Designing a nanobody against a bacterial sensory rhodopsin transducer

The site on this sensory rhodopsin transducer poses a problem of mixed chemistry. Charged side chains, nonpolar ones and exposed backbone lie close together, largely in loops, and a binder has to cover them without stranding polar groups away from water.

The target sequence is: MSNTSTSSAGKTRWYIADAYLPSCGRGETWEGHESVCVLNVGAADATLDFILYFDGREPIEIKGLKLPARSNRHIGMHKPEMLGGVEVPRDVPYGIEVASDQPVIVQYSRLDVTQPNFTLMTTIPYAE

The starting binder, a 112-residue nanobody, is: EVQLVESGGGLVQAGGSLRLSCVASGIILEEHQMAWYRQPPGNERDWVATIYDDKEYYADSVKGRFTVSRDNAKNTLYLQMNSLEPEDTATYYCWDVQRSIWGQGTLVTVSS

The predicted pose of the binder on its target:
Amino acid sequence: MSNTSTSSAGKTRWYIADAYLPSCGRGETWEGHESVCVLNVGAADATLDFILYFDGREPIEIKGLKLPARSNRHIGMHKPEMLGGVEVPRDVPYGIEVASDQPVIVQYSRLDVTQPNFTLMTTIPYAE
Amino acid sequence: EVQLVESGGGLVQAGGSLRLSCVASGIILEEHQMAWYRQPPGNERDWVATIYDDKEYYADSVKGRFTVSRDNAKNTLYLQMNSLEPEDTATYYCWDVQRSIWGQGTLVTVSS
Repeated sequence: MSNTSTSSAGKTRWYIADAYLPSCGRGETWEGHESVCVLNVGAADATLDFILYFDGREPIEIKGLKLPARSNRHIGMHKPEMLGGVEVPRDVPYGIEVASDQPVIVQYSRLDVTQPNFTLMTTIPYAE
Repeated sequence: EVQLVESGGGLVQAGGSLRLSCVASGIILEEHQMAWYRQPPGNERDWVATIYDDKEYYADSVKGRFTVSRDNAKNTLYLQMNSLEPEDTATYYCWDVQRSIWGQGTLVTVSS
């Protein structure tokens, strides 16, 4: 389809099956953190819902997070102020669903500072 | 059965103050992450403030003007709203984050 208007890139549902917010590292000045980076290349503002899934507990819903058109946001799972004031427990395995009313692109990363050498992982989540 | 009932809304002049209440039943409010949201006319619900344990979080648009608090003996959540602006006009909702339960809302109208 050459010459057609390009629809916004991305998907509306994204899933991170292996989320984990690490504790502080050695020396107390470094904290482990997670980032859910969301890119909105489209012309419309996006409204995001995060659903956090835990083993043996009801999910936590964080509704109505705004991401303006043509913008990017690194949403820190360690920053309750970016999550509607929701504190994500540290050192507890969980999963993240990101639902968007506009197509977006999501990338997940985690920095773990609980060991002498830091570890970083990143992935592009499953999307549909 | 969990219920959240908001009250304290009304008409107020710009620059004025209001205190909203949310009475909870079926939960111990102290044990839950509790939030205030608001829905301006013709818009979606926006986050306002959250309280859990001894921590409070605020949206940038209300920092310094609004204060969330609770009275555990009355199982009641409060939102003190000062220096109100017309842009604060909305229906205000209490939200139990862990139960995903809304109250029915209380209307706040701020006139210029």

Numbering is sequential along each chain, not by an antibody scheme. Structures and binding changes are all computed, not measured, and reflect how a prediction model scores each variant's interface. Each trial alters the baseline, the best design so far. Substitutions are always in the binder.

What happens with Y57W in CDR2 and W95K in CDR3?

Prediction: The pair is inferior by the score, and the start remains the baseline. Binder Y57 lies against target P80 and G85 and hydrogen-bonds to E87, while binder W95 rests on target K63. Tryptophan removes the hydroxyl at 57, and lysine puts a positive charge near the target's lysine. Either could hurt, but the variant cannot be placed reliably enough to tell.

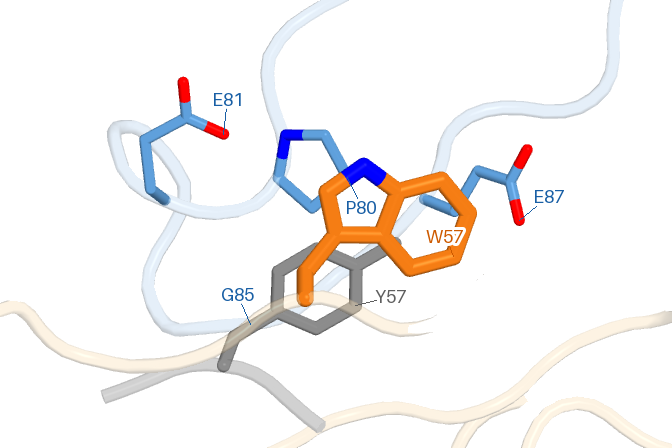
Y57W is shown with target P80, E81, G85 and E87, with the old side chain gray, the new one orange and target residues blue, as in all close-ups. Here and below, any dashes link polar atoms that lie close in one sampled model; only those that persist from model to model count as bonds in the text.

How does the design respond to Y52N in CDR2 and R99K in CDR3?

Prediction: This is a predicted gain, and both substitutions enter the baseline. Tyrosine at 52 only grazes target E87, whereas asparagine hydrogen-bonds to it. Neither residue at 99 holds a lasting contact. Elsewhere, binder W95 meets target E61 and binder E44 loses its salt bridge to target K66. A compact side chain may fit better beside E87, though the two substitutions are not separated.

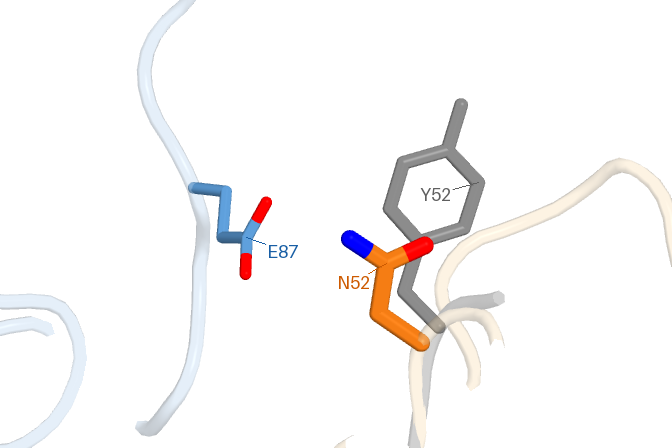
Y52N is shown with target E87.

What follows from W95F and S100I, both in CDR3?

Prediction: A large predicted loss follows, so neither is kept. In the baseline, binder W95 leans on target E61, and binder S100 brushes target P59 and E61. The variant shrinks the ring and places a nonpolar branch near an acid. Its binding position is too uncertain to show which matters.

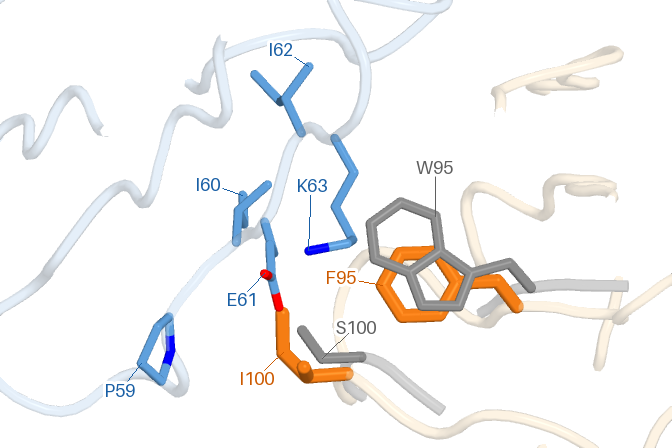
S100I and W95F are shown with target P59, I60, E61, I62 and K63.

What does N52W do in CDR2?

Prediction: By the score it is inferior, and asparagine stays. The hydrogen bond to target E87 gives way to simple contact with the indole. Binder T50 also loses its bond to the backbone of target G84, although binder W47 gains contact with target E81 and G85. The large ring probably disturbs how its neighbors sit on this loop.

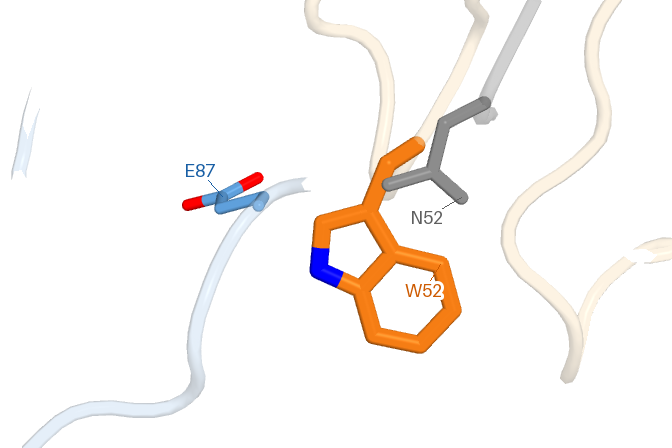
N52W is shown with target E87.

What is the effect of D53G in CDR2?

Prediction: The score is essentially unchanged, and the baseline stands. Neither aspartate nor glycine engages the target consistently, so the charge here seems to matter little.

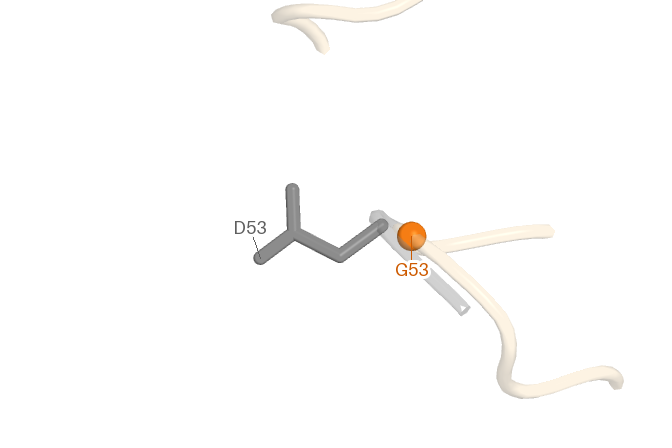
D53G is shown, with no target residue near enough to draw.

How do Q33G in CDR1 and S100H in CDR3 fare together?

Prediction: They come out level with the baseline and are not adopted. Glycine gives up binder Q33's contact with target E87, including a hydrogen bond to its backbone, and binder N52 loses its bond to E87 too. Histidine, where serine made only glancing contact, rests against target P59 and bonds to its backbone. Binder V97 adds a backbone bond to target E61. Losses on one side may offset gains on the other.

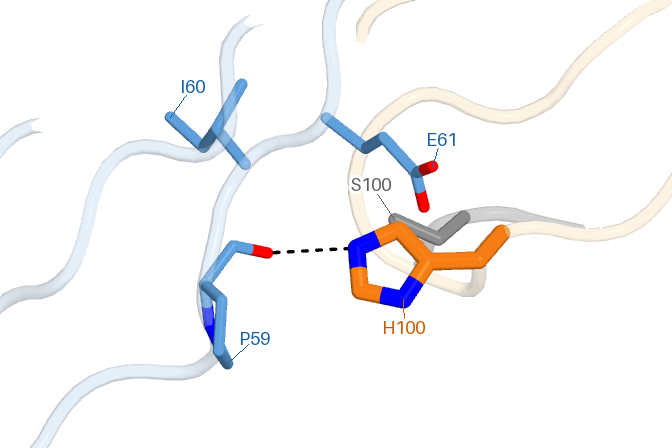
S100H is shown with target P59, I60 and E61.

What comes of V97I in CDR3?

Prediction: There is no clear predicted change, so valine stays. Both side chains touch target V86, and isoleucine's extra carbon finds no new partner. Binder W95 loses contact with target E61, at no evident net cost.

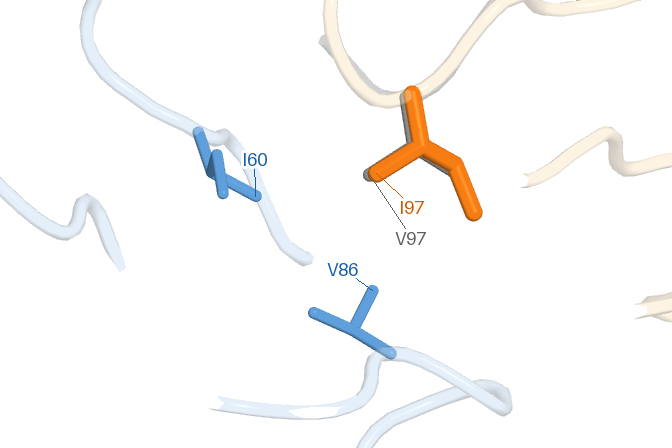
V97I is shown with target I60 and V86.

What comes of V97F at the same position?

Prediction: The predicted gain is large, and F97 joins the baseline. Phenylalanine keeps the contact with target V86, reaches I62 and forms a backbone-to-backbone hydrogen bond with E61. Binder Q33 now also touches target V86, while binder N52 trades its bond to target E87 for close contact. The ring likely bridges nonpolar surface that valine and isoleucine are too short to span.

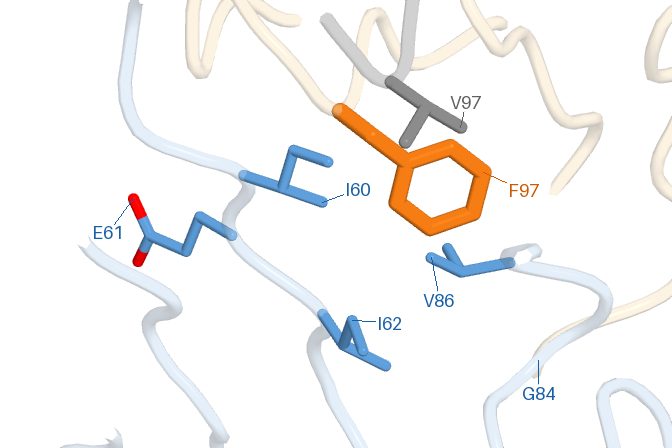
V97F is shown with target I60, E61, I62, G84 and V86.

How does N52V in CDR2 compare?

Prediction: It scores about the same and is not carried forward. In this baseline, binder N52 bonds to the backbone of target G85 and lies against E87. Valine keeps only the E87 contact. Since tryptophan does worse here, modest size may count for more than hydrogen bonding.

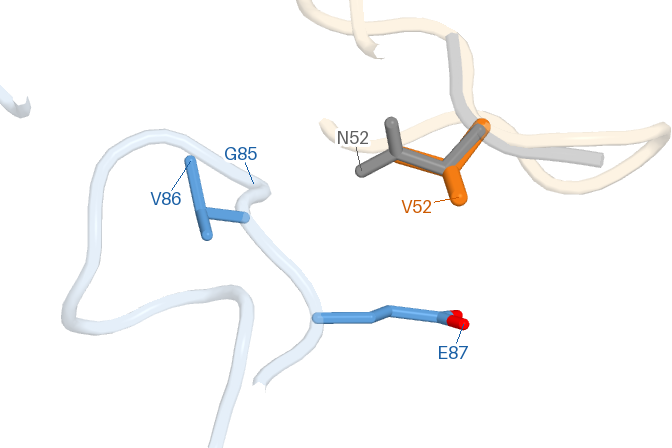
N52V is shown with target G85, V86 and E87.

What happens when CDR3 takes Q98F and S100R?

Prediction: The variant is far inferior by the score and is dropped. Phenylalanine settles against target I60, which glutamine only skims. Arginine replaces serine's hydrogen bond to target E61 with a salt bridge to E58, and touches P59 and E61. Binder K99, however, loses its own salt bridge to target E58. The new bridge may merely displace the old one, but these contacts do not explain so large a fall.

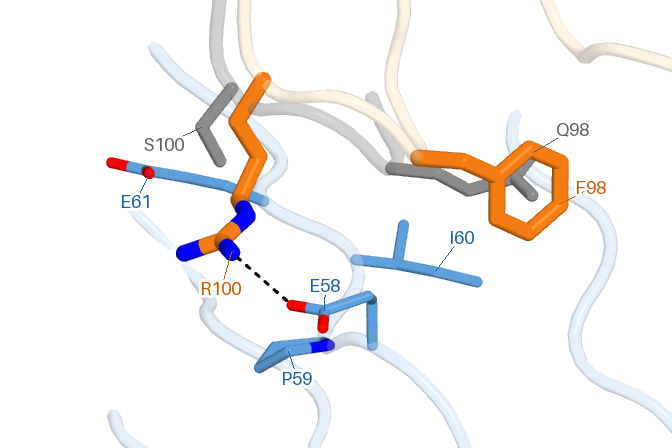
S100R and Q98F are shown with target E58, P59, I60 and E61.

What do E30R in CDR1 and S100N in CDR3 bring?

Prediction: They bring a predicted gain, and both pass into the baseline. Position 30 has no persistent contact before or after. Serine at 100 bonds to target E61, whereas asparagine lies against I60, and the binder shifts position. Its framework Y37 leaves target K63 to bond with the backbone of G84, its W47 meets target E81, and its Q33 moves from target V86 to E87. The new seating may account for the gain, perhaps helped by more positive charge near an acidic site, but neither substitution is tested alone.

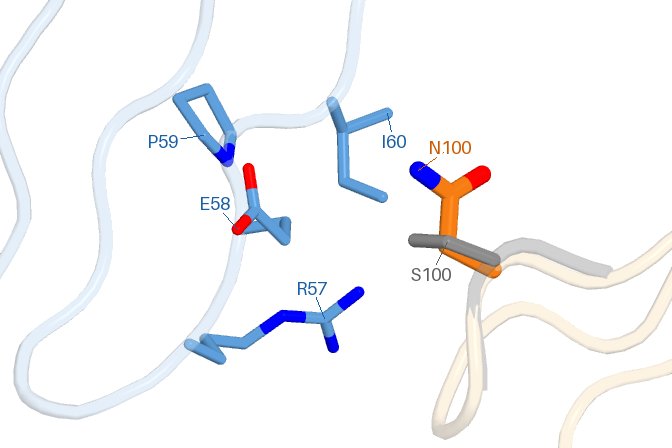
S100N is shown with target R57, E58, P59 and I60, the old binder laid onto the new pose.

Where do Y57F in CDR2 and N100V in CDR3 lead?

Prediction: They lead to a large predicted loss, leaving the baseline as it is. Without the hydroxyl, binder residue 57 cannot hydrogen-bond to target E87, and it sits against P80, E81 and G85. Valine at 100 contacts target E61 in place of I60. The binder shifts, its Y37 returning from target G84 to K63. One or both polar groups probably help hold the baseline's orientation.

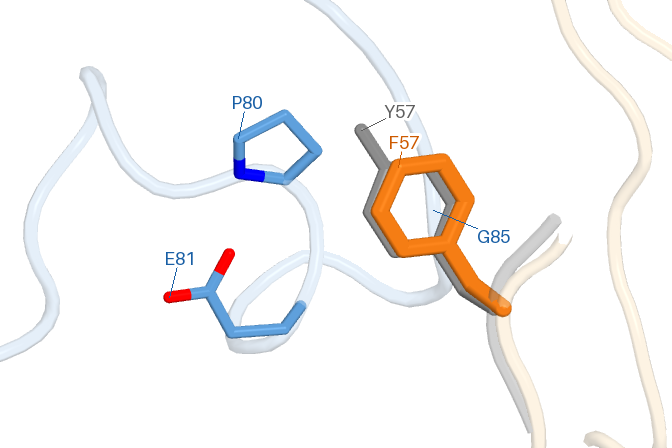
Y57F is shown with target P80, E81 and G85, the old binder laid onto the new pose.

How does the design take K55Y in CDR2 with F97I in CDR3?

Prediction: The score puts it far below the baseline, which is retained. Tyrosine forfeits binder K55's salt bridge to target E87 and finds no stable replacement. In the baseline's current seating, F97 touches target F54, I60, V86 and P89, and forms a backbone hydrogen bond with R57. Isoleucine keeps only I60 and V86. The binder moves, and its W95 and N100 come off target I60. Both the lost charge pair and the thinner nonpolar cover could contribute.

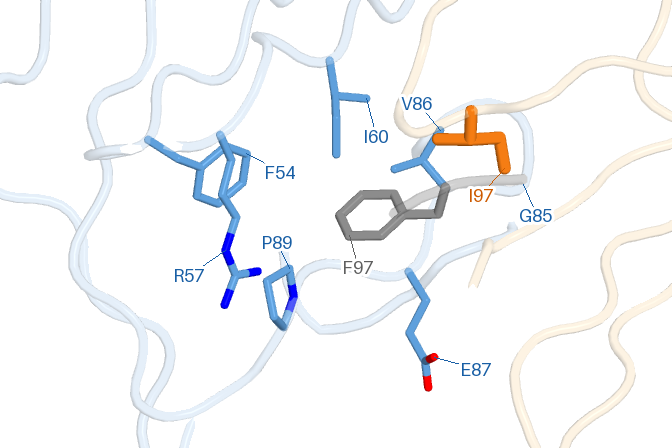
F97I is shown with target F54, R57, I60, G85, V86, E87 and P89.

What results from L29I in CDR1 and N52Y in CDR2?

Prediction: A predicted loss results, and neither is kept. Position 29 makes no regular contact in either form. Tyrosine at 52 touches target E87 without asparagine's hydrogen bond, and binder Y57 loses its bond to E87 as well. Crowding by a large ring would fit the tryptophan result, although an indirect effect of L29I remains possible.

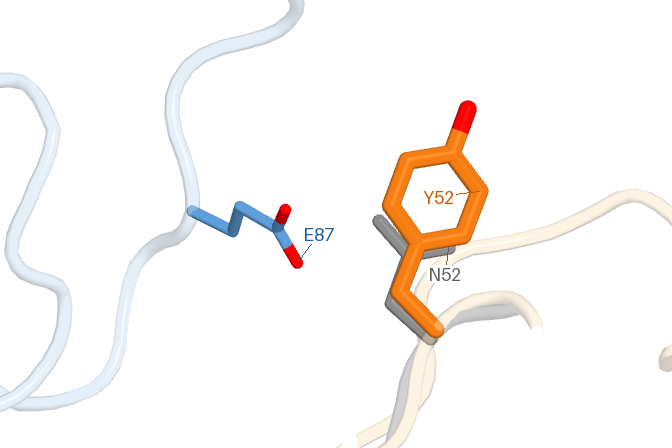
N52Y is shown with target E87.

What about Y58E in CDR2 with F97L in CDR3?

Prediction: This pair is much inferior by the score and is set aside. Binder Y58 lies at the edge of target E81, so glutamate could bring like charges together. Leucine is nonpolar but lacks the broad ring that spans target F54, I60, V86 and P89. With no dependable model of the complex, both explanations are conjecture.

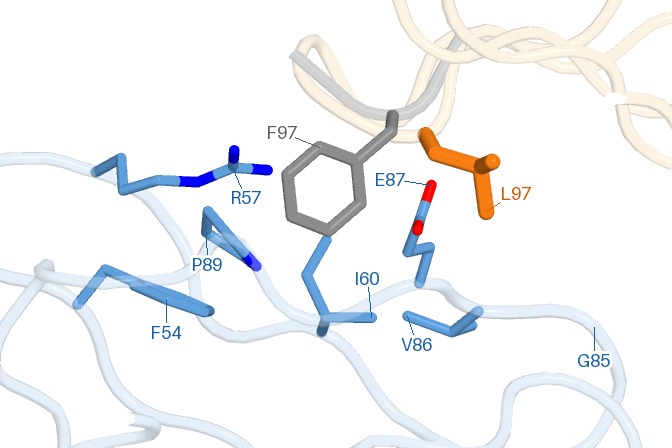
F97L is shown with target F54, R57, I60, G85, V86, E87 and P89, the variant laid onto the earlier design's pose.

How do N52W in CDR2 and F97I in CDR3 behave in combination?

Prediction: The predicted loss is large, and the baseline holds. Tryptophan hardly reaches target E87, to which asparagine bonds. Isoleucine again retains only target I60 and V86, and the binder shifts, taking its W95 and N100 off I60. The same rearrangement in both F97I variants suggests that the ring steadies CDR3, though N52W is also unfavorable alone on an earlier baseline.

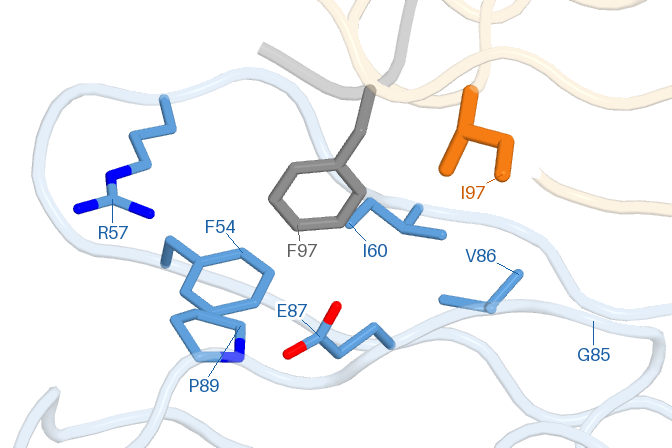
F97I is shown with target F54, R57, I60, G85, V86, E87 and P89.

What does Q98W do in CDR3?

Prediction: It is inferior by the score, so glutamine stays. The backbone hydrogen bond with target R57 survives, and the indole adds contact with R57 and P89. The contacts leave the loss unexplained, a reminder that touching more surface need not improve a design.

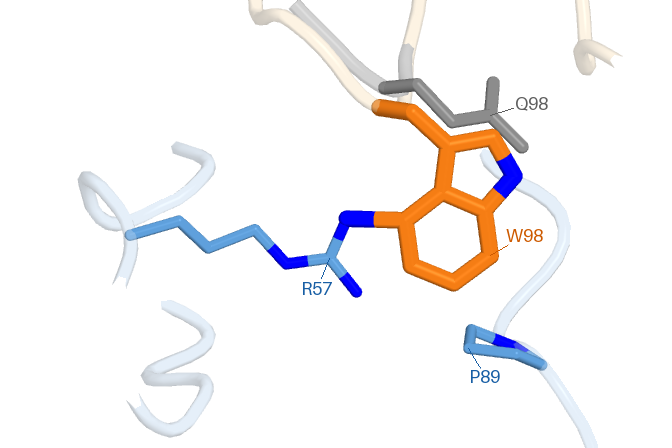
Q98W is shown with target R57 and P89.

The best design overall carries E30R, Y52N, V97F, R99K and S100N. It is far superior to the start by the score, and its interface is modelled with confidence.

Its sequence is: EVQLVESGGGLVQAGGSLRLSCVASGIILREHQMAWYRQPPGNERDWVATINDDKEYYADSVKGRFTVSRDNAKNTLYLQMNSLEPEDTATYYCWDFQKNIWGQGTLVTVSS

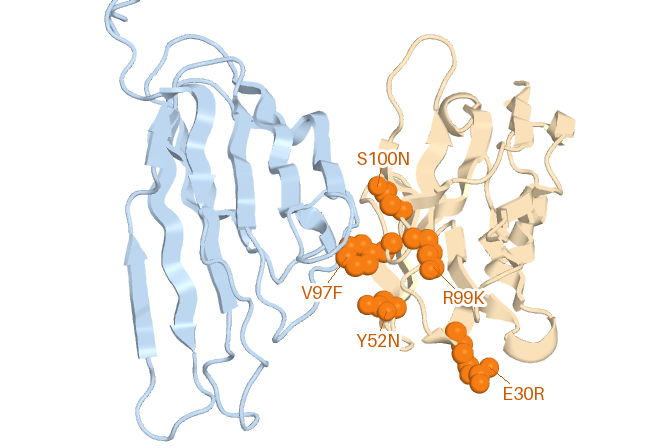
The whole final complex is shown, with the target pale blue, the binder pale orange and side chains that differ from the start as orange spheres.

What does this target want from a binder?

The predictions most clearly favor an aromatic ring at binder position 97, covering target F54, I60, V86 and P89. Phenylalanine there is the only single substitution to give a predicted gain. Binder W95 and N100 extend the cover over target I60, while binder F97 and Q98 make backbone hydrogen bonds with target R57.

Around target E87, the favored design offers polar partners: binder Q33 for its backbone, a hydrogen bond from N52, a positive charge at 55 and a tyrosine hydroxyl at 57. Position 52 appears to need a compact residue, since valine does about as well as asparagine. The target's G84 and G85 take backbone hydrogen bonds from binder Y37 and T50, with binder W47 lying across them.

The predictions disfavor large rings at binder positions 52 and 98, and aliphatic replacements for F97. Variants that replace binder K55, Y57 or W95, or put a nonpolar branch at 100, also fare worse, but those substitutions come only in pairs, so their individual costs remain uncertain.